Recognition of a bacterial addiction module antitoxin by a minibinder

The surface covered by the binder lay near the N-terminus of a bacterial addiction module antitoxin. It comprised a short strand and neighbouring helices, where aliphatic side chains mingled with acidic and basic ones.

Target sequence: MSHKVELTPKAEKYLKSMPKKFARQIIGKLELLGENPRPRGCKKIKADKERFRIHSGNYRIIYEVRDNVLLVLVIRIDHRQGVYKRHIRSIT

Starting 76-residue minibinder: SKKKKKILKKYKDKIEKAKLDEIIKLIKESFEELKKVASKKSKEKVVDFYEDLMVPAEKGGTNAILIFFKLMIKSQ

Here is the predicted structure of the unmutated complex.
């Protein structure tokens, strides 16, 4: 059973602001959420809202599952370490 | 262009009403219409849009295609 995946405006804005390589990786994970909304590695963070967290590299994806309408709603995407550009500068 | 924006709005409205299994077909149709109205210098952008959106998303499935399409419309 396949769920439709939708994003909040906040999550959409964040995807548009990141490098396309990482955006493609995240969207691939979101596709898999449509097929299986509760994959291995997901962590439930609010039981009464069916809210979960997965990761894609250094990015965290926060989403809700609404099985009654076959919907995965992506609430927010953020960076696990918070400052992506600062880490790049430290390496070089 | 006015023609490009009209095509994108038409297909956005159709896709919002379509069942999941029809969405890929509609996006491919929108690509063909956009190619027809593209000027010579904008045609490469239409092809790049399709290559950036459709080729990787076809292996990822319909939700991936939808998300890429919505992001690309809003960036126009």
């Amino acid at each position: 059973m396949s769920h439709k995946v939708e994003l909040t405006p906040k999550a959409e804005k964040y995807l548009k602001s990141m490098p396309k390589k990482f955006a493609r990786q995240i969207i691939g994970k979101l596709e898999l959420l449509g097929e299986n909304p509760r994959p291995r590695g997901c962590k439930k963070i609010k039981a009464d809202k069916e809210r979960f967290r997965i990761h894609s590299g250094n990015y965290r994806i926060i989403y809700e599952v609404r099985d009654n309408v076959l919907l995965v709603l992506v609430i927010r995407i953020d960076h696990r370490q918070g400052v992506y550009k600062r880490h790049i500068r430290s390496i070089t | 262009s006015k023609k490009k924006k009209k095509i994108l709005k038409k297909y956005k409205d159709k896709i919002e009403k379509a069942k999941l299994d029809e969405i890929i077909k509609l996006i491919k149709e929108s690509f063909e219409e956009l190619k027809k109205v593209a000027s010579k210098k904008s045609k490469e952008k239409v092809v790049d849009f399709y290559e950036d959106l459709m080729v990787p998303a076809e292996k990822g499935g319909t939700n991936a295609i939808l998300i890429f399409f919505k992001l690309m419309i809003k960036s126009q």

All structures and effects on binding were computed rather than measured, and may be mistaken. Changes always refer to binder residues, and each variant was built on and compared with the current lead. Initially this was the starting design, which could not be placed reliably on the target.

The first variant, Ala64Tyr/Leu71Trp, put large aromatics into the fourth helix, where neither original residue had a known partner. It was a poorer predicted binder. Its placement remained uncertain, and the effects of the two changes could not be separated.

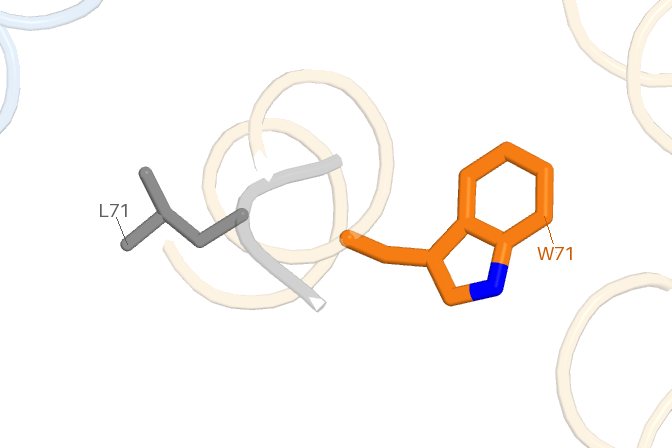
Leu71Trp, with no target residue near enough to draw; in close-ups the old side chain is gray, the new one orange and target residues blue. In every panel, a dashed line is a polar contact in that particular model; only those that persist from model to model count as bonds in the text.

Lys74Leu removed a positive charge, also without a defined partner, from the same helix. Predicted affinity fell. No dependable complex emerged to show why.

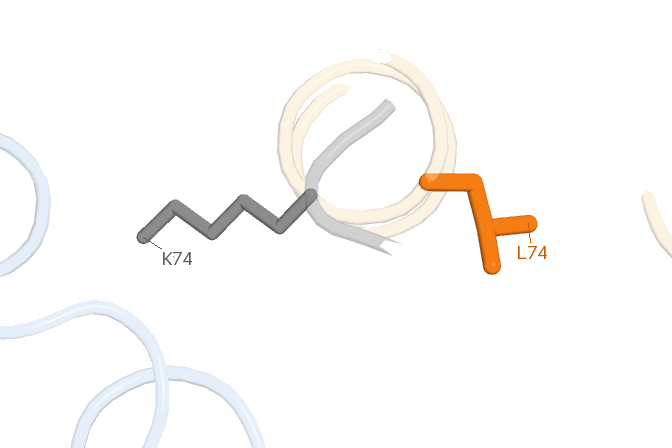
Lys74Leu, with no target residue close enough to show.

Lys70Tyr replaced another unplaced lysine of that helix with an aromatic ring. The change was expected to hurt, and the binding mode stayed unresolved.

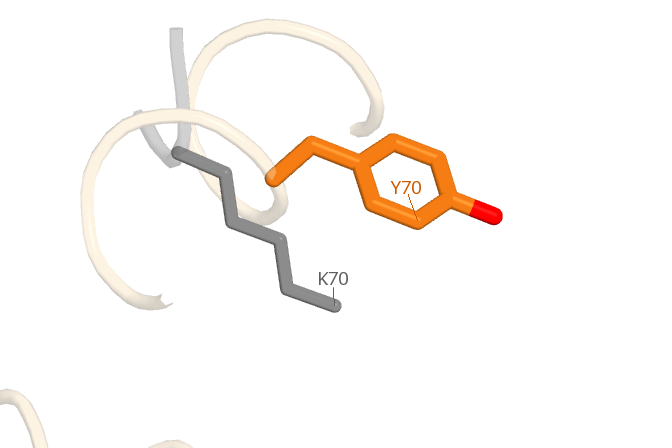
Lys70Tyr, with no target residue within drawing range.

Ile67Pro altered the middle of the fourth helix, its contacts still unknown. This was predicted to diminish binding. Again there was no reliable complex, although proline, which lacks an amide hydrogen, may have disturbed the helix.

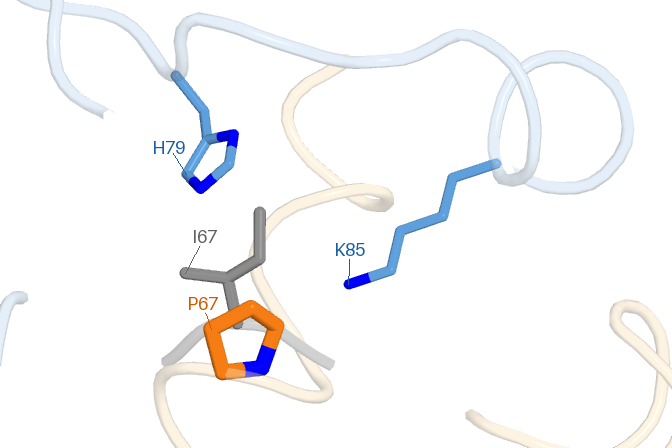
Ile67Pro, shown with target His79 and Lys85.

Asp48Glu lengthened an acidic side chain of the third helix, with no assigned partner, by one methylene. Predicted affinity rose, and the variant became the current lead. The binder now had a defined position, with its fourth helix against the target. Glu48 itself made no persistent contact, so the interface did not explain the gain; glutamate's greater helix propensity may have contributed.

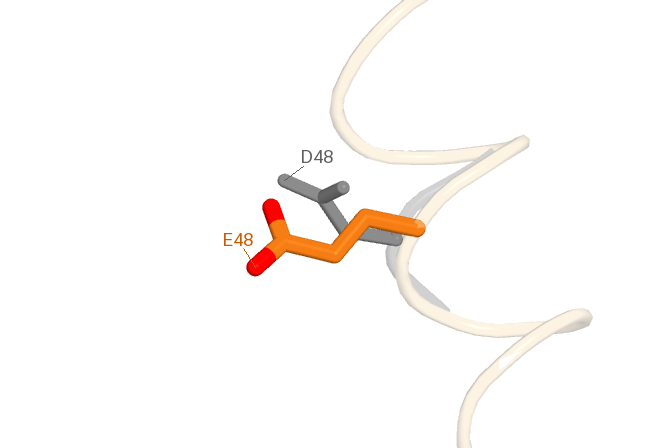
Asp48Glu, with no target residue near enough to appear.

Glu16Arg reversed a charge in the first helix, at a residue whose backbone hydrogen-bonded to target Lys4. The result was a poorer predicted binder. It lost its defined position, perhaps because, in this arrangement, arginine brought positive charge too near that lysine.

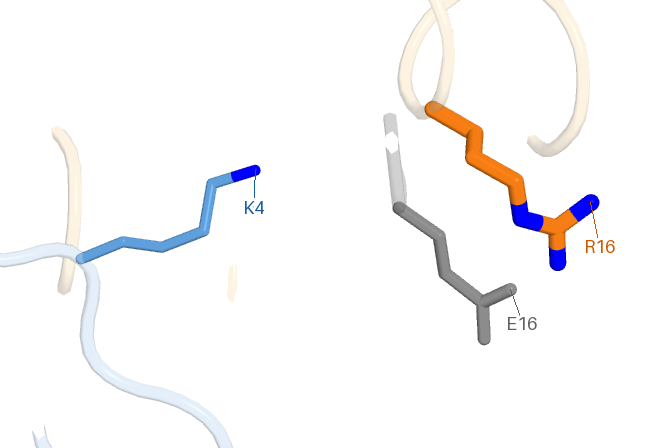
Glu16Arg beside target Lys4.

Glu16Gln/Ile67Val neutralised the same glutamate and shortened Ile67, which nestled among target Val5, Leu7, Ile27 and Leu30. Predicted affinity fell sharply. The complex became uncertain, and this variant alone could not show which change was responsible.

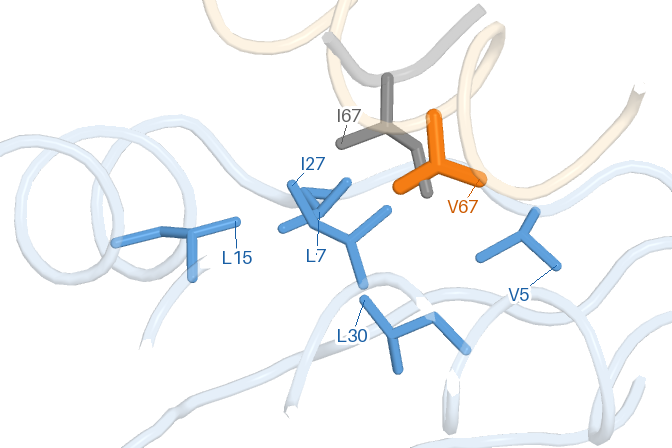
Ile67Val from the double variant, overlaid on the lead's complex with target Val5, Leu7, Leu15, Ile27 and Leu30.

Ile67Val was then made alone, withdrawing one carbon from that hydrophobic cluster. It was expected to hurt greatly, and again left no trustworthy placement. Valine was thus sufficient for a large loss, probably because it filled the hollow less completely than isoleucine.

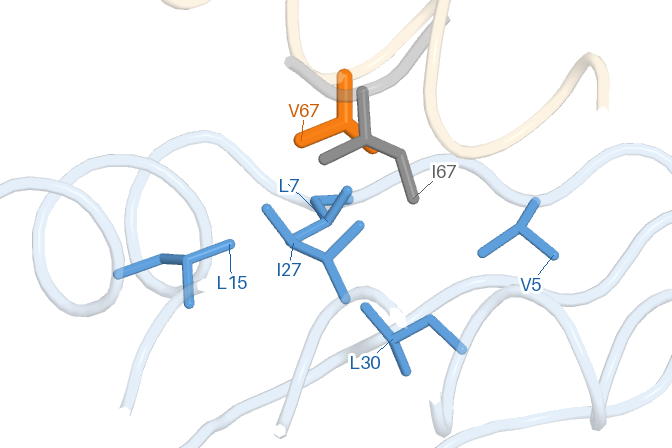
Ile67Val alone, overlaid on the lead's complex with target Val5, Leu7, Leu15, Ile27 and Leu30.

Asn63Gln extended an amide early in the fourth helix. The asparagine hydrogen-bonded to the backbone of target His3 and Val5, lay against target Lys4, Val5 and Glu31, and bonded to that glutamate through its own backbone. The change was predicted to diminish binding. No clear binding mode survived, suggesting that the longer amide could not meet the strand with the same geometry.

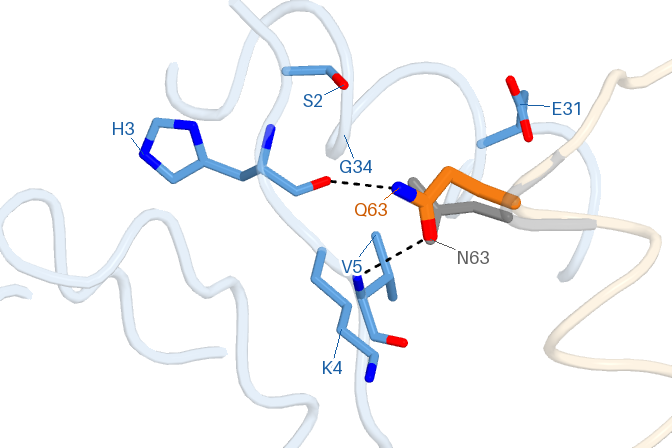
Asn63Gln among target Ser2, His3, Lys4, Val5, Glu31 and Gly34.

Leu66Tyr replaced a fourth-helix leucine that rested against target Lys4. This variant was a better predicted binder and became the current lead. The tyrosine kept that contact and also reached target Glu6, touching it and forming a hydrogen bond. A ring tipped with a hydroxyl apparently suited this polar face of the strand. Elsewhere, binder Phe68 met target Ile27 and binder Lys70 formed a salt bridge with target Glu12, while binder Leu71 and Lys74 lost contact with target Lys16 and Glu12, respectively.

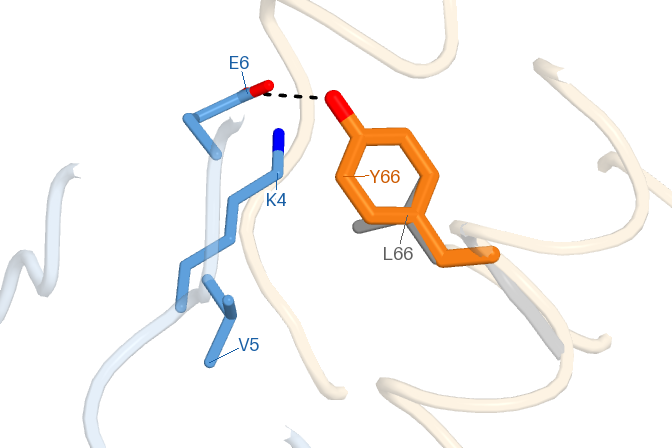
Leu66Tyr with target Lys4, Val5 and Glu6.

Ala64Phe enlarged a small fourth-helix residue whose backbone hydrogen-bonded to target Glu31. Predicted affinity dropped steeply. The binder could no longer be positioned with confidence, plausibly because the ring found no room where the helices approached closely.

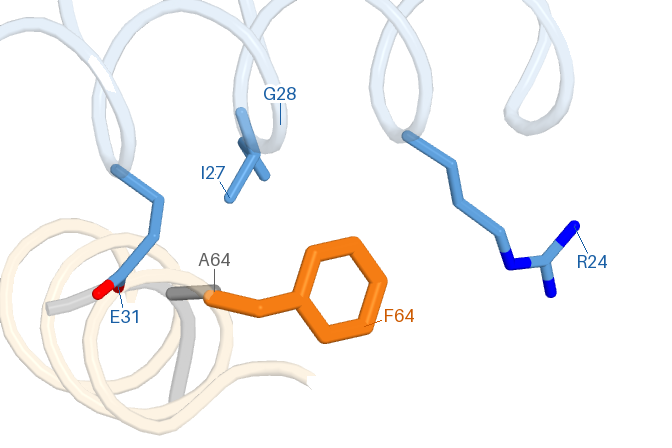
Ala64Phe, overlaid on the lead's complex with target Arg24, Ile27, Gly28 and Glu31.

Leu20Lys/Pro56Ser changed a second-helix leucine touching target Ser2 and Lys4, and a third-helix proline with no lasting target contact. The pair was predicted to boost binding greatly and was carried forward. Neither new residue engaged the target consistently, but the interface shifted. The backbones of binder Ile15, Glu16 and Ala18 released target Lys4, while binder Glu48 formed salt bridges with target Lys20 and Arg24, and binder Asp52 settled against that arginine. Better seating of the third helix may explain the gain, though neither change could be credited individually.

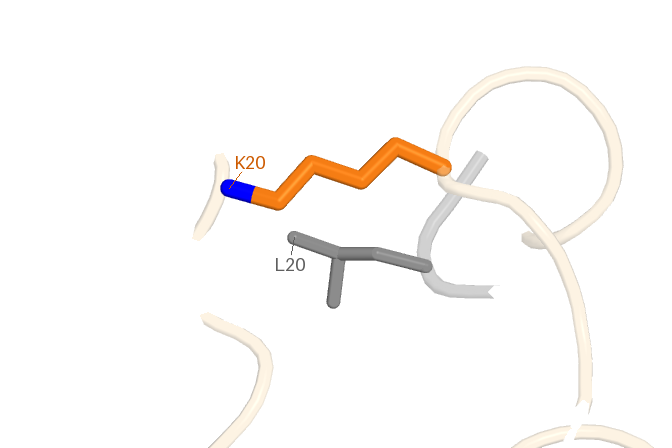
Leu20Lys, with no target residue close enough to draw.

Glu48Ser removed the carboxylate now paired with target Lys20 and Arg24. Predicted affinity was essentially unchanged, and the lead kept its glutamate. Serine hydrogen-bonded to the same basic residues, so a neutral polar group seemed able to substitute. Binder Phe68 lost its contact with target Arg24, and binder Lys70 its salt bridge with target Glu6.

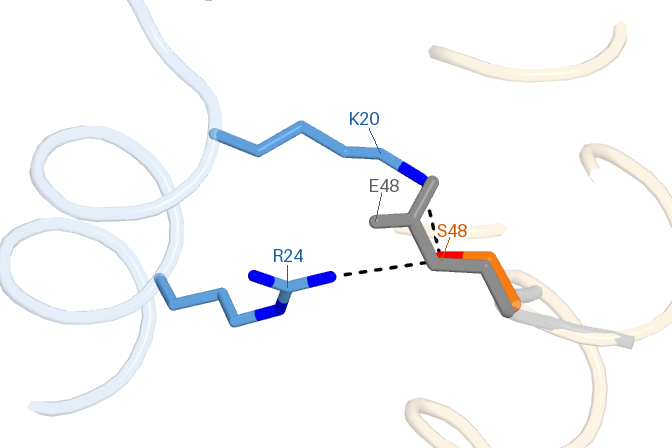
Glu48Ser facing target Lys20 and Arg24.

Asp52Trp, one turn along, replaced an aspartate that lay against target Arg24 and formed a salt bridge with it. The variant was a far poorer predicted binder. Its placement became unreliable, which could reflect the lost charge pair, the bulk of the indole, or both.

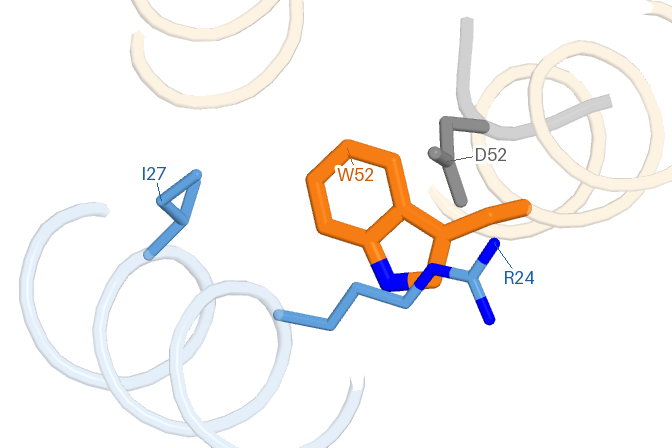
Asp52Trp near target Arg24 and Ile27.

Glu16Arg was made again, in a lead whose Glu16 no longer had a regular target partner. This time the change was expected to help, and it was retained. The arginine formed a salt bridge with target Glu6, hydrogen-bonded to the backbone of target Val5, and lay along target Lys4 despite their like charges. Binder Tyr66 regained its contact and hydrogen bond with target Glu6, which had lapsed. The intervening changes had probably repositioned the first helix so that favourable pairing outweighed repulsion.

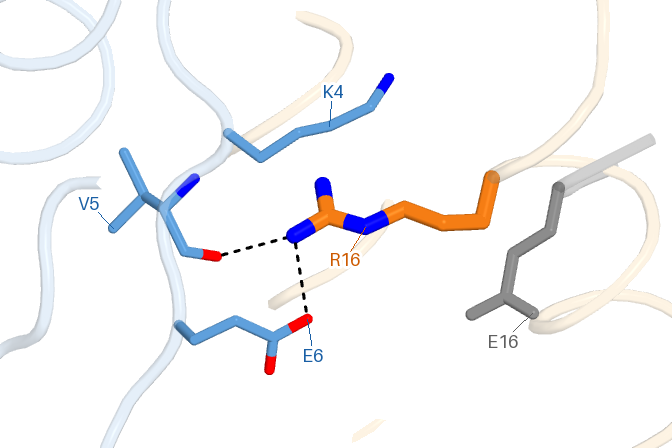
Glu16Arg with target Lys4, Val5 and Glu6.

Asn63Lys put a long cation in place of the amide that still bonded to the backbone of target His3 and Val5. Predicted affinity fell heavily, and the change was discarded. The complex lost definition, as it had with glutamine. Both results suggested a need for asparagine's short reach, with lysine perhaps also repelled by target Lys4.

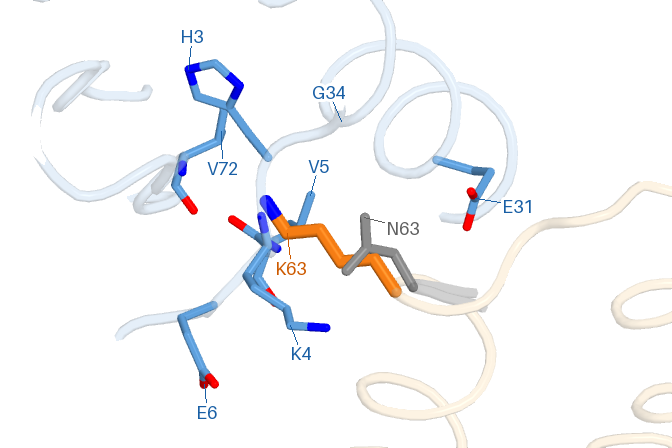
Asn63Lys, overlaid on the lead's complex with target His3, Lys4, Val5, Glu6, Glu31, Gly34 and Val72.

The best design overall carried Glu16Arg/Leu20Lys/Asp48Glu/Pro56Ser/Leu66Tyr. It was a far better predicted binder than the start, with a confidently modelled interface.

Final sequence: SKKKKKILKKYKDKIRKAKKDEIIKLIKESFEELKKVASKKSKEKVVEFYEDLMVSAEKGGTNAIYIFFKLMIKSQ

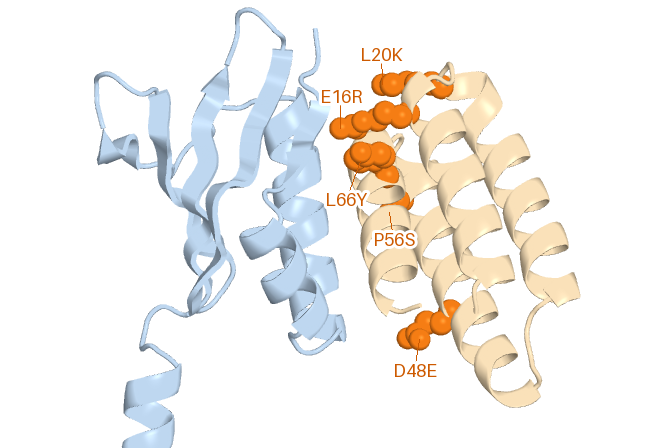
The final complex, with the target pale blue, the binder pale orange and side chains that differ from the start as orange spheres.

The predictions favoured a closely fitted fourth helix at the centre of the interface. Binder Ile67 reached target Leu7, Ile27 and Leu30, flanked by binder Phe68 against target Arg24 and Ile27, and binder Leu71 against target Leu15 and Lys16. Position 63 was best served by a short amide bonding to the target's strand, and position 64 by a small residue beside target Glu31.

Around this core, the models favoured complementary polar groups. Binder Tyr66 and Arg16 engaged target Glu6, the arginine helping only after other changes were in place. Binder Lys70 paired with target Glu6 and Glu12, and binder Lys74 with the latter. The target's basic Lys20 and Arg24 suited glutamate or serine at binder position 48, and its Arg24 suited aspartate at 52. The changes to avoid, by these predictions, were shortening Ile67 or replacing it with proline, lengthening Asn63, placing large aromatics at 52 or 64, and trading the lysines at 70 and 74 for uncharged hydrophobic residues.